# Editing a minibinder against ribosomal protein mL49

The target was the large ribosomal subunit protein mL49 from Mycenaceae.

Target sequence: MALRTIASTSARHYFVPRNIRHHLPVYTDFRSGGAQCFIVLKSIQGNVPALAKDLSDTLFDPTHPAAARMRVEHHSNRLVIKGARPDWKDRVVDWLRERGF

Starting binder: GLFARFDPEELRLARRLLRRLLDPRVDFAEVMEALYQAFEARERAARSPEERERIRRRYKEMQRAMGAVYLAVSGARSPEERRRIVREALREVE

Predicted complex (target, then binder):
Amino acid sequence: MALRTIASTSARHYFVPRNIRHHLPVYTDFRSGGAQCFIVLKSIQGNVPALAKDLSDTLFDPTHPAAARMRVEHHSNRLVIKGARPDWKDRVVDWLRERGF
Amino acid sequence: GLFARFDPEELRLARRLLRRLLDPRVDFAEVMEALYQAFEARERAARSPEERERIRRRYKEMQRAMGAVYLAVSGARSPEERRRIVREALREVE
């Protein structure tokens, strides 16, 4: 029996595999000569839009100024957090670890 | 399937790791750590850069297969459904 059932039931969840150095694949990307900071999350398996929504909703408390500034976009198996600061990288890593990644 | 084309040693590893997932109390992160340690040891024993790169590619493939199992298990609504999903994966590795 093929693993057809496993593939069909993965729509609601996501998985963030660690890279070959065994680190969560969360990176800073500086734009405009360093004036802008993006946080990039790579290699996502499963429901990337759900991960983007969960990050948008819970990375910061809704009343925190960062929550209003943060923009989460996703493409394919990646997502990008715009309006970020470099110290948000560690916050995203901690957020993922709290979820068991 | 997900585990087609792995060699016997790799299949033995996959079987061992999947059997751990039958226990609903097992942390998936611990299973993925065990996968990493096994492949890291193979990479260190590699005799050439070509063999090392092949091992890294195999690791990514196994990681992808285990990720698919994780996603299916995360959607399970009961311990019985979880065990059924893991047993389907186990049938592919033996």

All structures and effects on binding described here were computed predictions, not measurements.

## Y36->S and Q63->W

For binding to the target, Y36->S with Q63->W was predicted to be harmful. On binder helix 2, serine replaced the tyrosine's packing against target H22 with a hydrogen bond. On helix 3, tryptophan lay against target F15, P17 and R18 but lacked the glutamine's hydrogen bond to the R18 backbone. Binder E33 traded its bond to target H22 for a salt bridge with R18, and binder R64 lost a backbone hydrogen bond with target Q45. Neither edit could be blamed alone, and the starting design remained the reference.

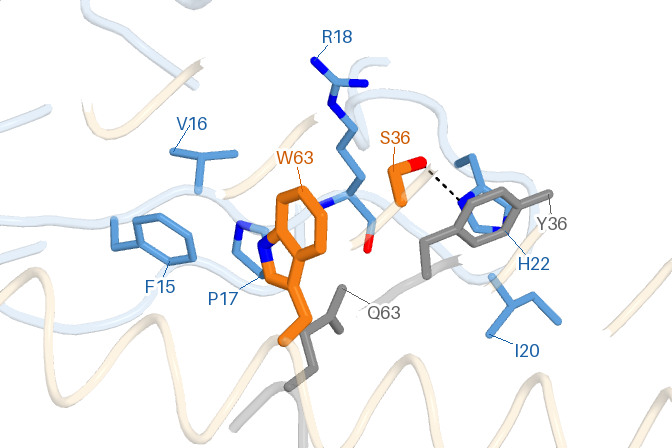
Q63->W and Y36->S, with old side chains in gray, new ones in orange, and target residues including F15, P17, R18 and H22 in blue. Only one of the repeated predictions is pictured each time, with dashes for its possible hydrogen bonds; the description keeps to bonds found in a majority of the models.

## A72->H

The modeled complex suggested that A72->H tightened binding relative to the reference. Alanine on helix 3 had rested against target I6. Histidine kept that contact, reached target L3 and hydrogen-bonded to the R4 backbone, while binder I85 also met L3. A ring able both to pack and to hydrogen-bond plausibly suited this N-terminal stretch of the target. The mutant became the reference.

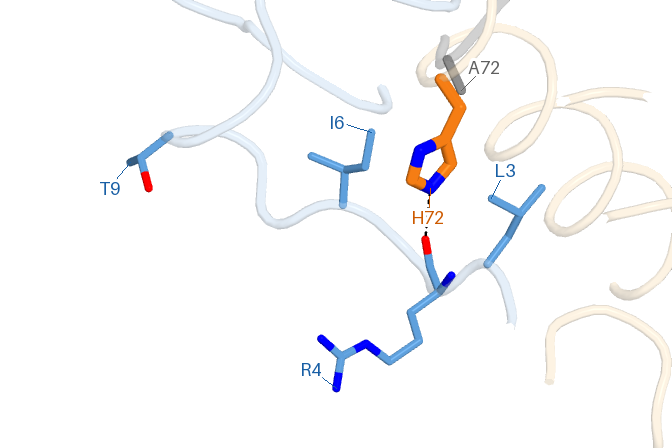
A72->H with target L3, R4, I6 and T9.

## A29->R and Y70->F

With A29->R and Y70->F together, the predicted interaction was undermined. On helix 2, where alanine had only grazed target G100, arginine packed against R99 and G100 and bonded to the E98 backbone. On helix 3, phenylalanine kept the tyrosine's contact with target F15 but lost F101. Binder E33, H72 and S74 also lost hydrogen bonds, so the losses may have outweighed the gains. The pair was dropped.

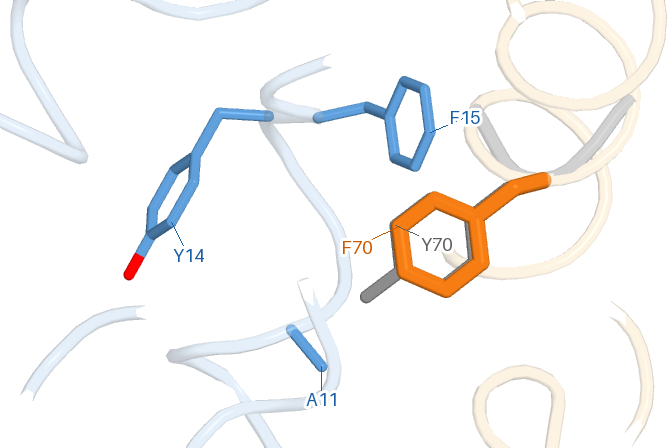
Y70->F with target A11, Y14 and F15, the old binder superposed on the new pose.

## Q63->N

Predicted affinity for Q63->N was severely compromised. Glutamine had packed against target P17 and bonded to the R18 backbone, whereas the mutant could not be placed reliably on the target. Asparagine carries the same amide one methylene closer to the main chain, so insufficient reach was a likely cause.

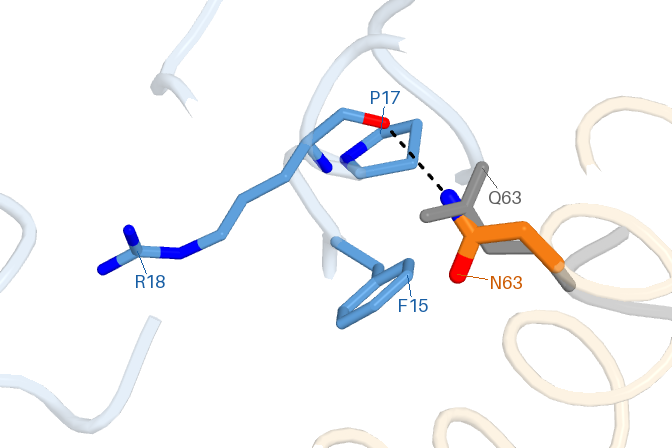
Q63->N with target F15, P17 and R18.

## Y70->F

The Y70->F mutant was expected to bind less strongly than the reference. Made alone, the edit again preserved packing against target F15 and gave up F101. Since only a hydroxyl was removed, that group apparently helped the ring span these target residues.

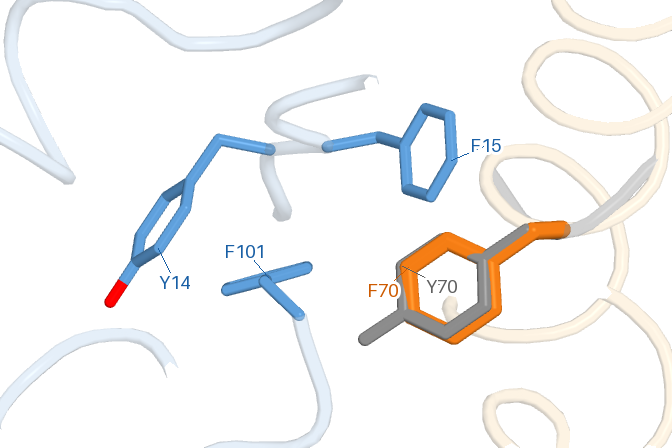
Y70->F with target Y14, F15 and F101.

## G1->M and E92->M

For modeled binding, G1->M with E92->M was very harmful. The binder's first residue had brushed target A2 and L3, and as methionine it found no lasting partner. On helix 4, E92 had hydrogen-bonded to the target L3 backbone, whereas its nonpolar replacement packed against target M1. The binder shifted, and its L2 and H72 came away from target L3. The lost bond may have contributed, although the edits were not separated.

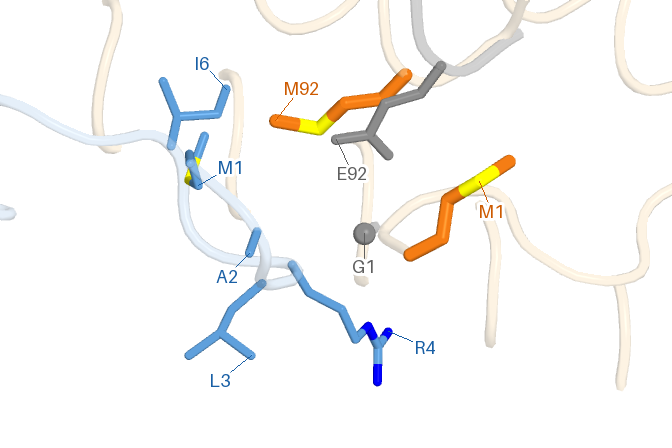
E92->M and G1->M with target M1, A2, L3, R4 and I6.

## A68->L and E88->Q

The modeled complex suggested that A68->L with E88->Q greatly loosened binding. Leucine on helix 3 merely skimmed target Q45, as alanine had. On helix 4, E88 had packed against target M1 and L3, but glutamine hardly reached M1. Binder I85 lost L3 too, and binder H72 moved its hydrogen bond from the target R4 backbone to that of L3. Poorer packing around the target's N-terminus was a possible explanation.

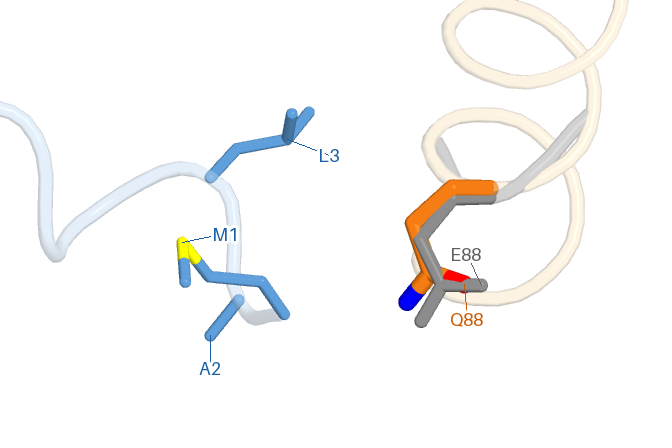
E88->Q with target M1, A2 and L3.

## H72->Y

Due to H72->Y, the computed interaction was undermined. Histidine's contacts with target L3, R4 and I6 disappeared, and tyrosine found no stable substitute as the binder repositioned. The larger ring may have fitted poorly in the arrangement that histidine supported. The reference kept H72.

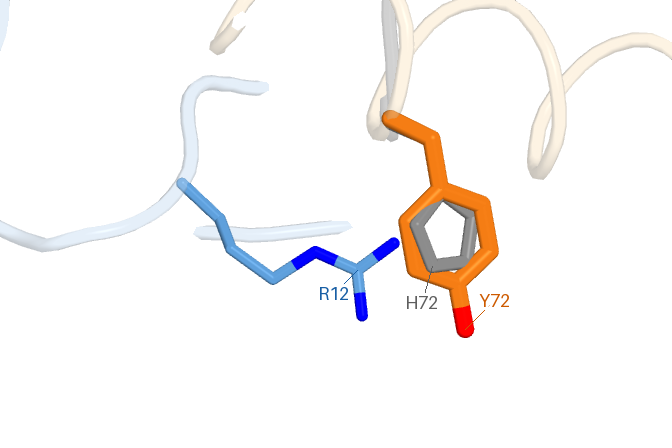
H72->Y with target R12, the old binder superposed on the new pose.

## A29->R

Predicted affinity for A29->R alone was improved. Unlike the short alanine, arginine packed against target G100 and hydrogen-bonded to the backbones of R97 and F101. Its long, positively charged side chain plausibly suited the backbone oxygens at the target's C-terminus. The pose shifted, and binder H72 lost its bond to target R4 and its packing against I6. The result pointed to Y70->F as the liability in the earlier pair, and R29 joined H72 in the reference.

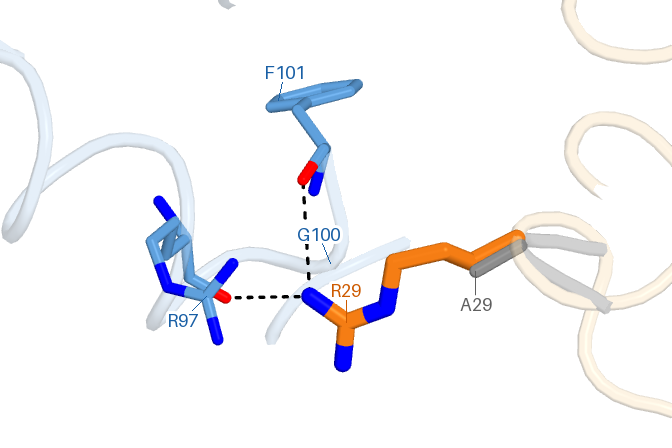
A29->R with target R97, G100 and F101, the old binder superposed on the new pose.

## Y59->F and M62->F

The mutant carrying Y59->F and M62->F, both on helix 3, was expected to bind more strongly. Position 59 moved from target I20 to H22, whose ring is a reasonable partner for phenylalanine. Position 62 had no persistent target contact before or after, so any contribution was presumably indirect.

In the shifted complex, binder Y36 packed against target R18, while binder E40 and E43 engaged target H22. In exchange, binder F28 and M32 left target F15, and binder R29 lost its bond to target R97. The gain may have come from a closer fit to the target's R18–H22 loop. Both edits entered the reference.

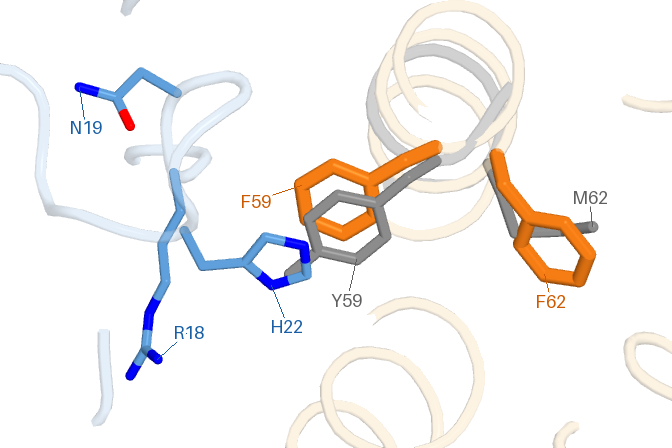
Y59->F and M62->F with target R18, N19 and H22, the old binder superposed on the new pose.

## E88->F

For predicted binding, E88->F was inconsequential. Glutamate now lay against target A2, and phenylalanine made no lasting contact, suggesting that this packing was dispensable in the current pose. The reference was retained.

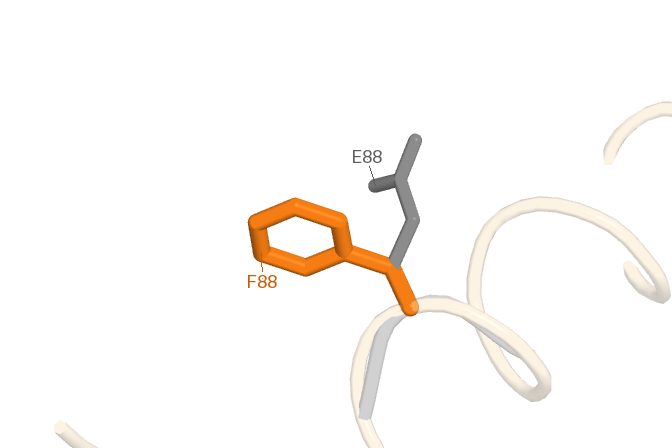
E88->F, the old binder superposed on the new pose, with no target residue near enough to draw.

## Y36->F

The modeled complex suggested that Y36->F left binding essentially unchanged. Either ring packed against target R18, so the hydroxyl appeared to add little here, in contrast to that of binder Y70. The edit was not kept.

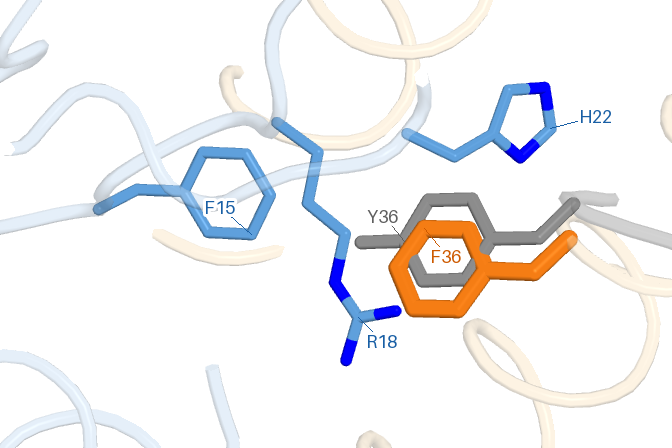
Y36->F with target F15, R18 and H22.

## H72->A

After the reversion H72->A, the predicted interaction was undisturbed. By now histidine only grazed target L3, I6, S8 and T9, and alanine restored packing against I6. Histidine's earlier advantage had apparently faded as the pose changed, though it stayed in the reference.

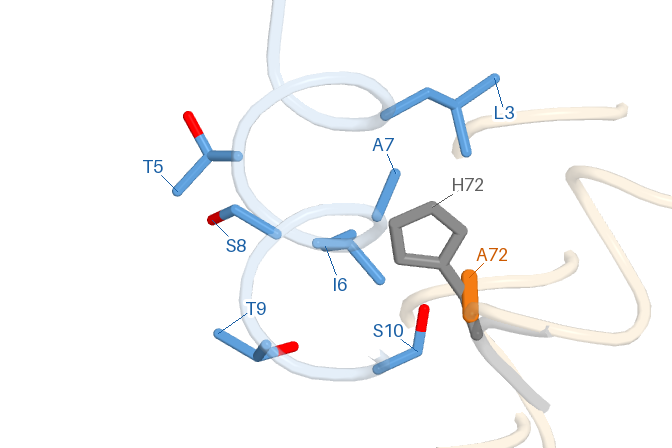
H72->A with target residues including L3, I6, S8 and T9.

## Q63->Y

Computed affinity for Q63->Y was about the same as for the reference. Tyrosine kept target P17 but gave up F15 and R18, including the backbone hydrogen bond. The binder shifted, losing contacts with target I20 and H22, while its R29 regained target R97 and its M32 regained target F15. These exchanges seemed to balance, and Q63 was retained.

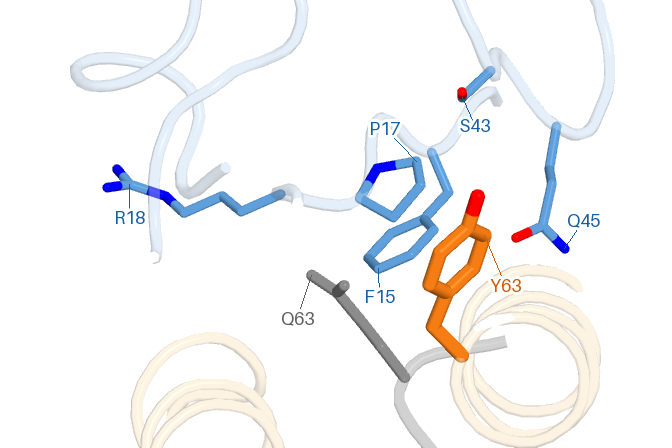
Q63->Y with target F15, P17, R18, S43 and Q45.

## F59->A and H72->I

The mutant combining F59->A and H72->I was predicted to bind far less strongly. Alanine lost the ring's packing against target H22 and scarcely reached I20, while binder Q63 stopped packing against target R18. Isoleucine made no stable contact where histidine's had already been faint. Removal of the F59 ring was the likelier cause, though neither edit was tested alone.

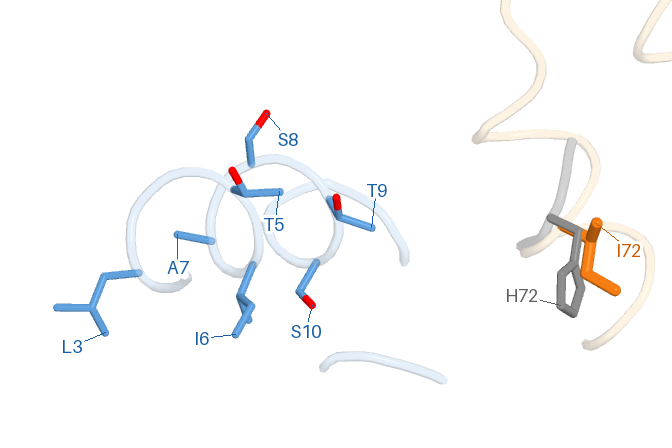
H72->I with target residues including L3, I6, S8 and T9.

## H72->M

For binding to the target, H72->M was predicted to matter little. Methionine did not keep histidine's glancing contacts, which again suggested that position 72 now bore little of the interface. The reference stood.

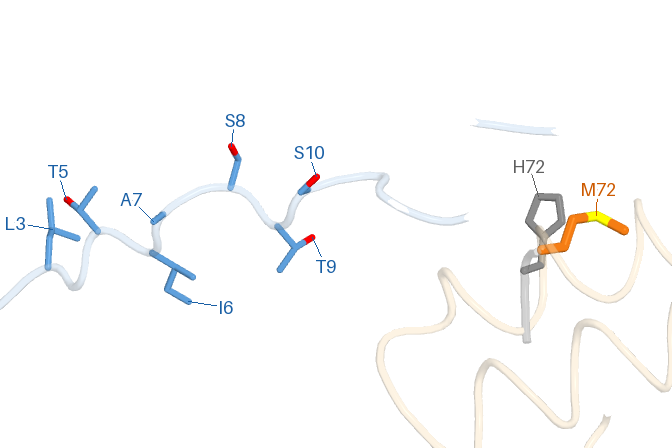
H72->M with target residues including L3, I6, S8 and T9.

## E92->F

The modeled complex suggested that E92->F did not appreciably change binding. Glutamate, once hydrogen-bonded to target L3, now only brushed it, and phenylalanine found no regular partner. There was apparently little to lose here, and the edit was not adopted.

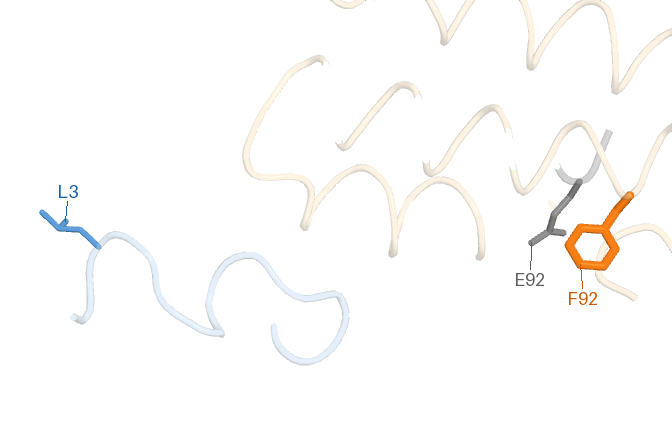
E92->F with target L3.

## The design carrying A29->R, Y59->F, M62->F and A72->H

The best design was predicted to bind far better than the start, with a confidently modeled interface.

Final binder: GLFARFDPEELRLARRLLRRLLDPRVDFREVMEALYQAFEARERAARSPEERERIRRRFKEFQRAMGAVYLHVSGARSPEERRRIVREALREVE

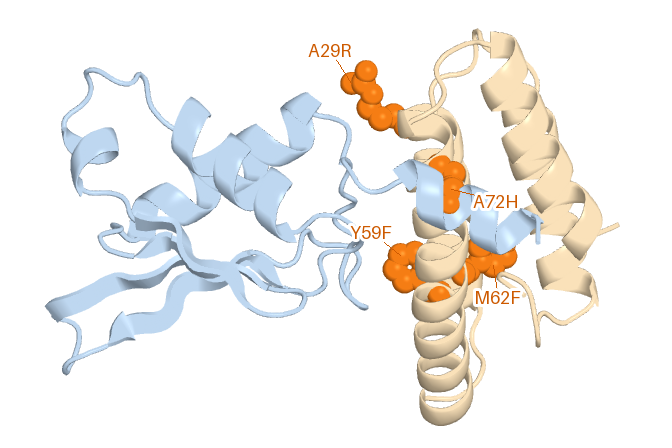
The final complex, with the target in pale blue, the binder in pale orange and the altered side chains as orange spheres.

## What the predictions favored

The predictions favored a binder covering the target loop from H13 to H22 and reaching the target's C-terminus. On the binder, they preferred tyrosine at 70 to span target F15 and F101, arginine at 29 beside target G100, and a side chain at 63 long enough to reach target P17, either glutamine or tyrosine. Phenylalanine at 59, introduced with F62, joined binder E40 and E43 around target H22, while either tyrosine or phenylalanine at 36 served against target R18. Binder L71, never edited, lay against target H13, Y14, F15, Q45 and G46.

The predictions disfavored shortening Q63, removing the Y70 hydroxyl and, on the evidence of paired edits only, placing small residues at 36 or 59. Binder positions 72, 88 and 92 depended on context. Mutants that disrupted their contacts with the target's N-terminus fared poorly in the earlier pose, whereas hydrophobic replacements made singly in the final design brought neither gain nor loss.